Reading a Greasy Helical Patch with Charged Edges: A Nanobody on a Response Regulator

The target is a two-component system response regulator from an Acidobacteriota bacterium, possibly one domain of it. The site poses a mixed chemical problem. Its middle is greasy, built from helix residues such as A11, I14, V15, L18 and I23 with the loop residue P108 beside them, while charged residues sit around it: K22 on one side, D107 on another, D9 and D33 nearby. A binder must bury oily side chains without stranding polar groups or bringing like charges together. Every structure and every binding effect described here is computed, not measured in a laboratory.

Target sequence: MKILVVDDDPAMLIVAALALEKIGGHEVLQAQDGAEAIQCAKEKRPDAILMDMVMPDLDGPDVLEKLRAHEETGQIPVIFHTAKNSPSDVRSMLALGAKGVIGKPFDPLMLPGEIARILQS

The binder is a nanobody, numbered sequentially along the chain shown.

Starting nanobody: QVQLQESGGGLVQPGGSLTLSCAASGYDSTVLFSGWFRQAPGKENEGVAAILPAIGETTYADSVKGRFTISRDNAKDTVYLRMNSLKPEDTAIYYCASLRRSLRTGEKPTYWGQGTQVTVSS

Predicted structure:
Amino acid sequence: MKILVVDDDPAMLIVAALALEKIGGHEVLQAQDGAEAIQCAKEKRPDAILMDMVMPDLDGPDVLEKLRAHEETGQIPVIFHTAKNSPSDVRSMLALGAKGVIGKPFDPLMLPGEIARILQS
Amino acid sequence: QVQLQESGGGLVQPGGSLTLSCAASGYDSTVLFSGWFRQAPGKENEGVAAILPAIGETTYADSVKGRFTISRDNAKDTVYLRMNSLKPEDTAIYYCASLRRSLRTGEKPTYWGQGTQVTVSS
């Protein structure tokens, strides 16, 4: 798959990309902020987006709302990866239209399997 | 606590080479990943290269592919970045970082070094 990873923390961004590319066998695109994420989604049309919930300026919920507003990006499944993963936080993200939630910090070796599980549900 | 210290930075002409080292101290942890990052004046911190020690896999930013090589000496807990064919746009402060699992607490913090300057200038 082509997966867009969005995170303003460059360490989380590159470790997720490494895990998804080398373990998951995916093509990975990277974005460091919400505006870059929206532009990349429109231009490259990824099959899925793994996105940080908390980012400066345009956060994860804002990006999700904007993606849903455009026909070309509105159907792309979005998975949040976030330290905010209480049961109520997860319910809120699913109600916003996220496909699933992955907690931070994640184990890089487990990340591709967690994404596959979420996308198959 | 783990502390990371970079070394090997300096001034080099375009086309030149440098090798950066990142030595870790305070080894009460296991390494989940190690990476090199850079920040040029007025730019965001970006990932340059990373390694997953458990499986030996590496990745590179497109801008450095074919020119830079990350490697790790597991016995010394030291990560290297060999930089060849350096360009002025490689000028930045280079930071090493690692995600580690604490043997004491099970927490998975990311540790950062203080940085080493690389300047590529004619």

In the starting model, the nanobody's F33, A50, L52, I55 and T59 cover the greasy middle. L32 and L99 rest on P108, E57 lies against K22, R101 forms a salt bridge with D107, and K108 touches P105. From the framework, F37 and W112 add hydrophobic contact near P10 and A11, and the backbone of N45 hydrogen-bonds to Q32. This design is the first template.

The first mutant carries F33L in CDR1, L52I and A54I in CDR2, and K108L in CDR3. In the template, F33 touches V15, L52 reaches L18, I23 and P108, A54 only grazes L109, and K108 lies on P105. The mutant ranks worse, so the template stays. The model gives no reliable placement for the new side chains, so the contacts cannot say which of the four substitutions matters.

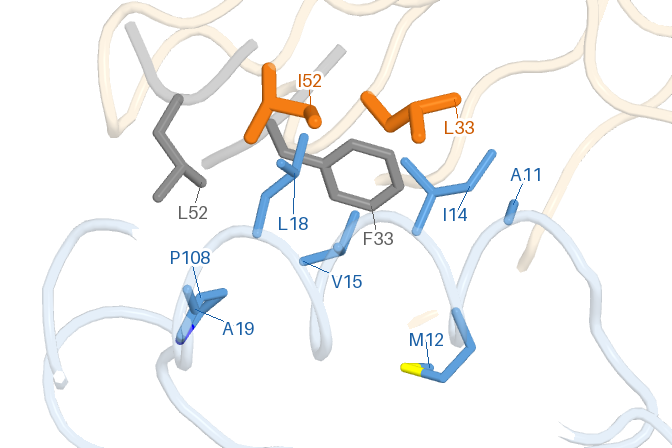
The substitutions L52I and F33L near target residues A11, M12, I14, V15, L18, A19 and P108, with the old side chains gray, the new ones orange and the target blue. Here and below, any dashes link polar atoms that lie close in one sampled model; the text goes by what most predictions agree on, which may be fewer bonds.

Next come E57K in CDR2 and R101G in CDR3. E57 sits against K22, and R101 pairs with D107, so both template residues face a target residue of opposite charge. Predicted binding is far weaker, and the template is kept. No trustworthy pose supports a detailed account, but K57 would place positive charge near K22 and G101 has no side chain to pair with D107. Either loss, or both, could contribute.

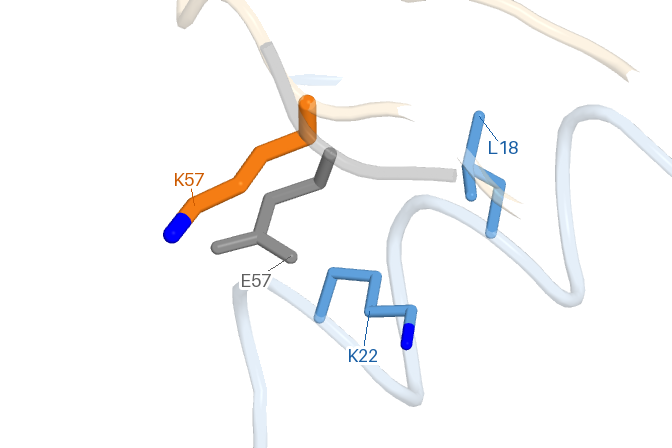
The substitution E57K near target residues L18 and K22.

The next mutant combines F33K with L99I. F33 lies on V15 and L99 on P108, both greasy contacts. By the score this mutant is far inferior, and the template is unchanged. The new pose is again unreliable. A plausible inference is that a charged lysine is poorly suited to the oily surroundings of V15, though the pair does not separate its effect from that of L99I.

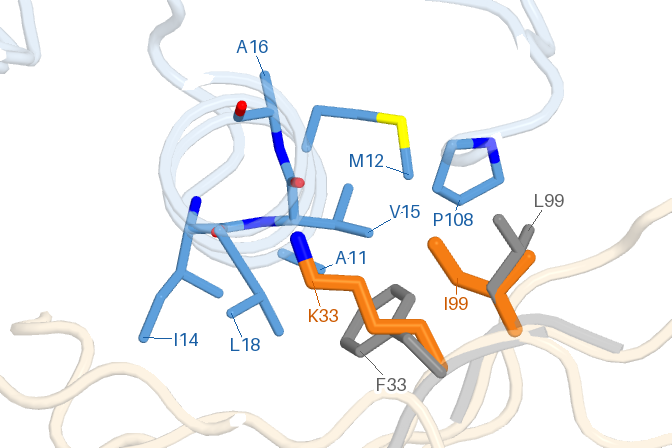
The substitutions F33K and L99I, laid onto the earlier design's pose, near A11, M12, I14, V15, A16, L18 and P108 of the target.

Four substitutions follow together: L52A, E57P and T59F in CDR2, and L99I in CDR3. The template's L52 spans L18, I23 and P108, E57 touches K22, T59 meets I14 and L18, and L99 rests on P108. The mutant ranks far worse and is set aside. Without a dependable pose the blame cannot be divided, but L52A shrinks a greasy side chain and E57P removes a charge facing K22.

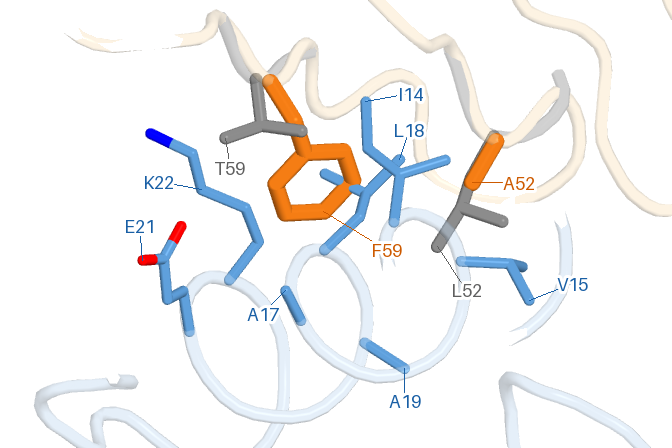
The substitutions T59F and L52A, laid onto the earlier design's pose, near I14, V15, A17, L18, A19, E21 and K22 of the target.

T59L is tried by itself. The template's threonine, in CDR2, touches I14 and L18 with a small, partly polar side chain. Predicted binding is stronger, and the mutant becomes the new template. L59 now contacts A17 and L18, giving up I14. The likely reason is that leucine offers more hydrophobic surface to this part of the helix than threonine does.

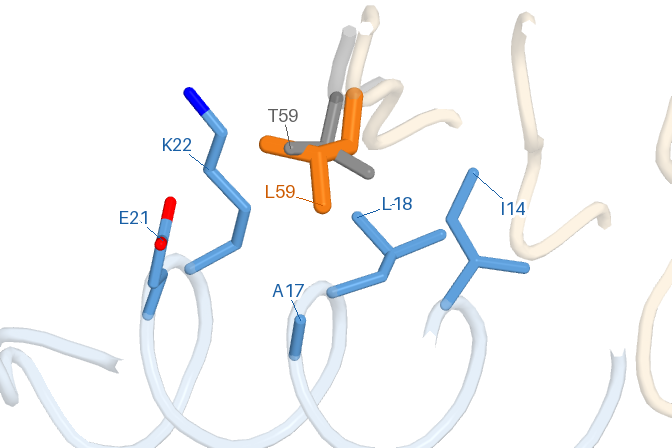
The substitution T59L near target residues I14, A17, L18, E21 and K22.

With L59 in place, the next mutant brings A50L, I55M and E57W in CDR2, plus K108Q in CDR3. A50 touches I14, I55 reaches I23 and L109, E57 lies on K22, and K108 contacts P105 and F106. The outcome is far worse by the score, and the template holds. The pose is too uncertain to trace the cause, though E57W certainly removes the negative charge opposite K22.

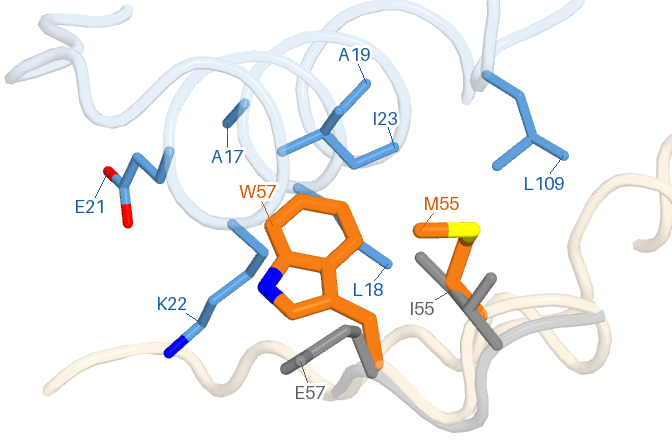
The substitutions E57W and I55M, laid onto the earlier design's pose, near A17, L18, A19, E21, K22, I23 and L109 of the target.

F33L and L52I now appear as a pair. In the template F33 covers I14 and V15, while L52 touches L18 and P108. The pair ranks worse, leaving the template in place. L33 contacts V15 and L18, and I52 keeps both of its partners, but L99 loses its hold on P108. That lost contact, and the smaller, non-aromatic side chain at position 33, may explain the drop, though neither substitution is isolated.

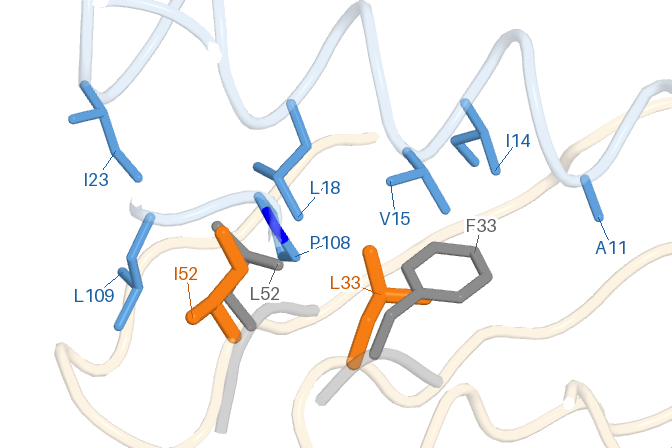
The substitutions L52I and F33L near target residues A11, I14, V15, L18, I23, P108 and L109.

L99Y is the only substitution in the next mutant. L99, in CDR3, rests on P108. Predicted binding is weaker, so leucine stays in the template. Y99 does find new partners, touching M12, P105 and F106, and its side chain hydrogen-bonds to the backbone of F106. It no longer touches P108, however, and that lost contact may outweigh the gains in this setting.

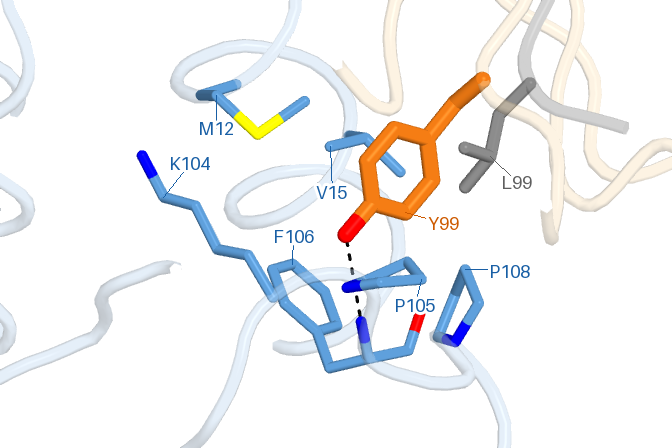
The substitution L99Y near target residues M12, V15, K104, P105, F106 and P108.

E107G changes a CDR3 residue that makes no steady contact with the target. The mutant ranks worse, and the template keeps E107. G107 makes no steady contact either, so the interface offers no direct explanation. Glycine is more flexible than glutamate, which might loosen the loop, but the contacts do not show this.

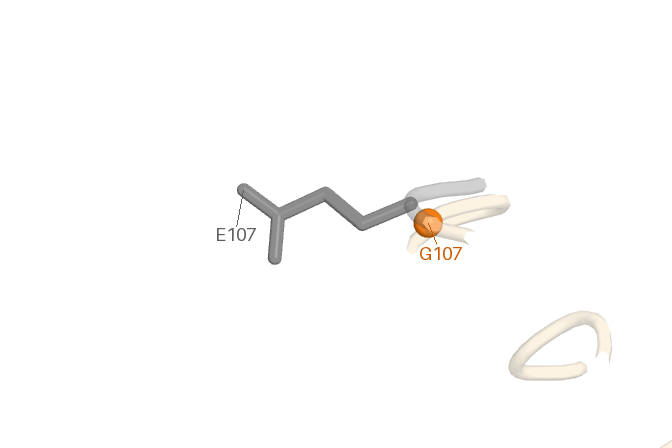
The substitution E107G, with no target residue close enough to be drawn.

In CDR1, L32I swaps one greasy side chain for another of equal size but different shape. L32 rests on P108. By the score the mutant is inferior, and the template remains. I32 still touches P108, but changes appear elsewhere: L99 moves from P108 to V15, and K108 loses P105. The likely cost is therefore indirect, a disturbance of the CDR3 contacts.

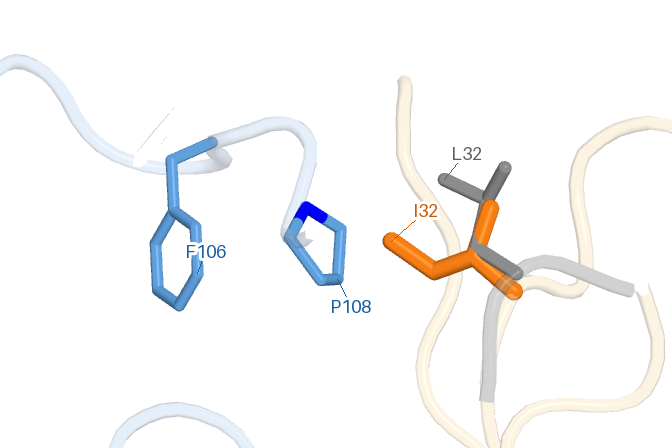
The substitution L32I near target residues F106 and P108.

A combined mutant carries F33M in CDR1 with L99Y, R101K and P109K in CDR3. F33 touches I14 and V15, L99 rests on P108, R101 forms the salt bridge with D107, and P109 has no steady contact. This mutant ranks far better and becomes the template. M33 contacts A11 and V15. Y99 touches M12, V15, P105 and P108, and its side chain hydrogen-bonds to the backbone of F106. K101 and K109 make no steady contact, while K108 gains D107 and W112 gains P10. The broader contacts of Y99 are a plausible contributor, but the gain belongs to the set.

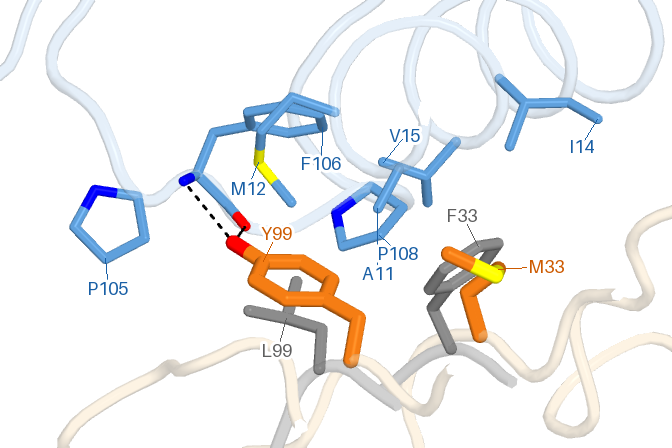
The substitutions L99Y and F33M near target residues A11, M12, I14, V15, P105, F106 and P108.

A50V and Y99W are then combined. A50 touches I14, and Y99 has the contacts and hydrogen bond just described. Predicted binding falls far below that of the template, which is retained. No reliable pose emerges. Tryptophan is larger than tyrosine and lacks its hydroxyl group, so a poorer fit at position 99 is possible, but A50V may share the blame.

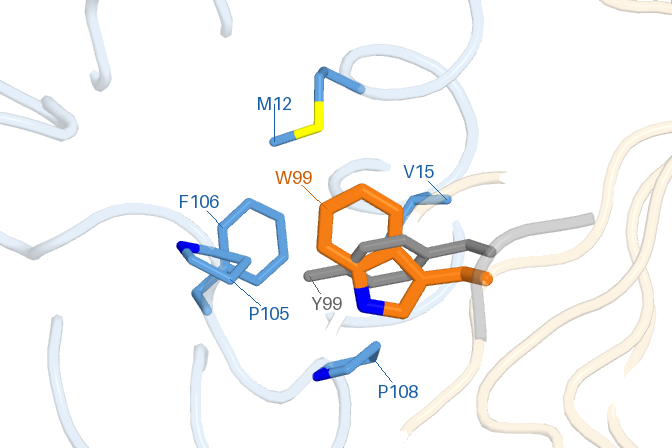
The substitution Y99W near target residues M12, V15, P105, F106 and P108.

Y99F asks a narrower question, because it removes only the hydroxyl group from the tyrosine that touches M12, V15, P105 and P108 and bonds to the backbone of F106. The mutant is far inferior by the score, and Y99 stays. F99 keeps M12, P105 and P108 but loses V15 and the hydrogen bond. Since this is a single substitution, the lost polar interaction is a strong candidate for the cause.

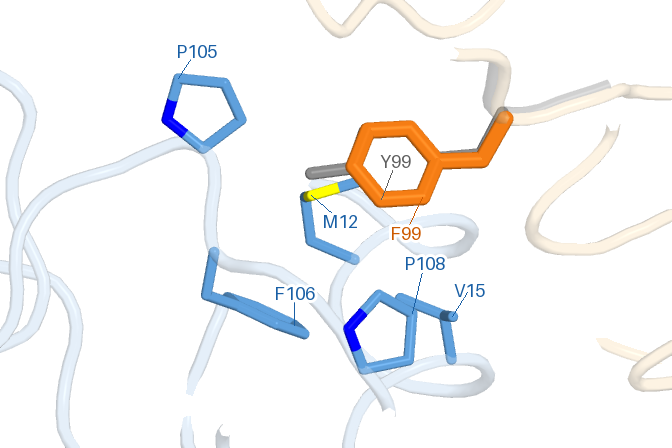
The substitution Y99F near target residues M12, V15, P105, F106 and P108.

L52I returns, now with K108Y. L52 touches L18 and P108, and K108 reaches P105, F106 and D107. The mutant ranks better and becomes the template. I52 contacts V15, L18 and A19, and Y108 lies on P105 and F106, although Y99 gives up P105. An aromatic ring suits the greasy P105 and F106, which may help, but the two substitutions are not separated.

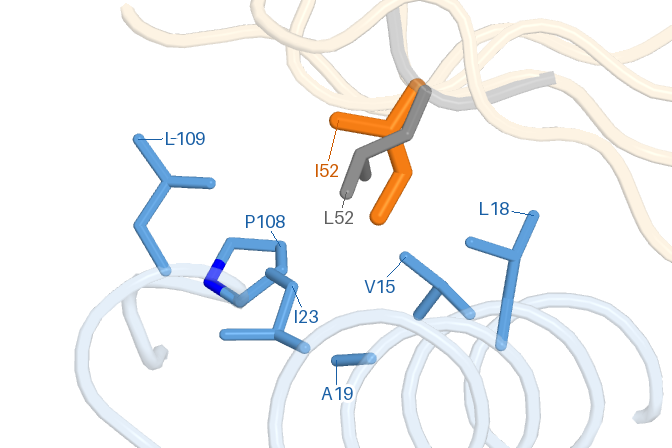
The substitution L52I near target residues V15, L18, A19, I23, P108 and L109.

The following mutant pairs A50F with Y108V. A50 touches I14, and Y108 covers P105 and F106. It ranks far worse, so the template is unchanged. F50 still meets I14, but V108 keeps only P105. Elsewhere M33 trades A11 for L18, N45 loses P10, and L32 gains D107. The smaller side chain at 108 and the bulkier one at 50 are both reasonable suspects.

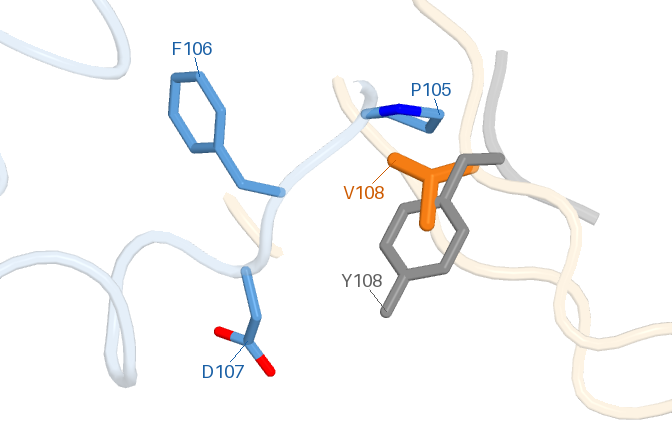
The substitution Y108V near target residues P105, F106 and D107.

Y108F is joined by T110D, also in CDR3. Y108 touches P105 and F106, while T110 only brushes A11 and M12. Predicted binding is far weaker, and the template stands. F108 retains P105 but loses F106, and D110 lies close to D9, a residue of the same charge. That repulsion is a likely penalty, though the lost hydroxyl at position 108 may also matter.

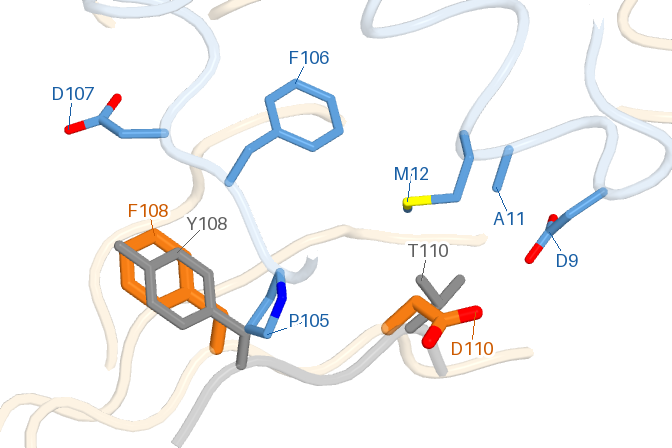
The substitutions Y108F and T110D near target residues D9, A11, M12, P105, F106 and D107.

The overall best is thus the template set by L52I and K108Y. Relative to the start it carries F33M, L52I, T59L, L99Y, R101K, K108Y and P109K, and it ranks far better, with a confidently predicted interface.

Final nanobody: QVQLQESGGGLVQPGGSLTLSCAASGYDSTVLMSGWFRQAPGKENEGVAAIIPAIGETLYADSVKGRFTISRDNAKDTVYLRMNSLKPEDTAIYYCASYRKSLRTGEYKTYWGQGTQVTVSS

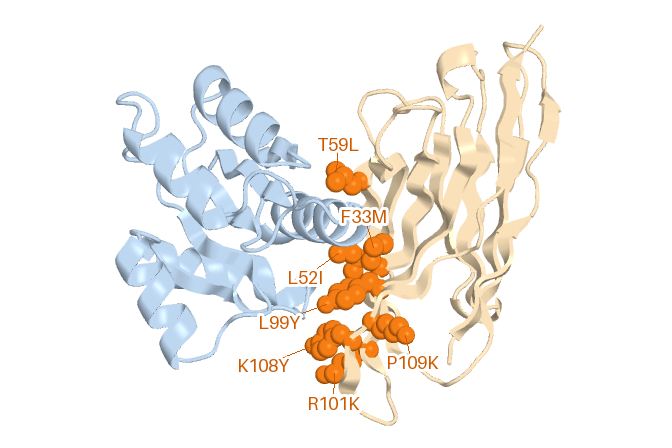
The whole final complex, with the target pale blue, the binder pale orange and the side chains that differ from the start shown as orange spheres.

What the predictions favor is a greasy core with a few well-placed polar features. Position 59 gives the clearest hydrophobic lesson: leucine on A17 and L18 improves on threonine. Position 52 suits a medium-sized aliphatic side chain, but isoleucine appears in both weaker and stronger mutants, so its value depends on its neighbors. Position 33 holds methionine in the best design; lysine there appears only in a far weaker pair. Position 50 is best left as small alanine on I14, since every mutant with a larger residue there ranks far worse, always alongside other changes. Leucine is preferred over isoleucine at position 32, facing P108.

In CDR3, position 99 wants tyrosine once the surrounding changes are in place: it combines greasy contact with a side-chain hydrogen bond to the backbone of F106, and phenylalanine does not replace it. Yet tyrosine ranks worse than leucine in the earlier setting, so context matters. Position 108 favors tyrosine on P105 and F106, with the caution that its rivals were never tested alone.

At the edges, keep negative E57 opposite K22, and avoid adding negative charge near D9. The salt bridge from R101 to D107 looks useful but not essential, because the best design has lysine there without a steady contact. Keep E107 too, even though its benefit is unexplained.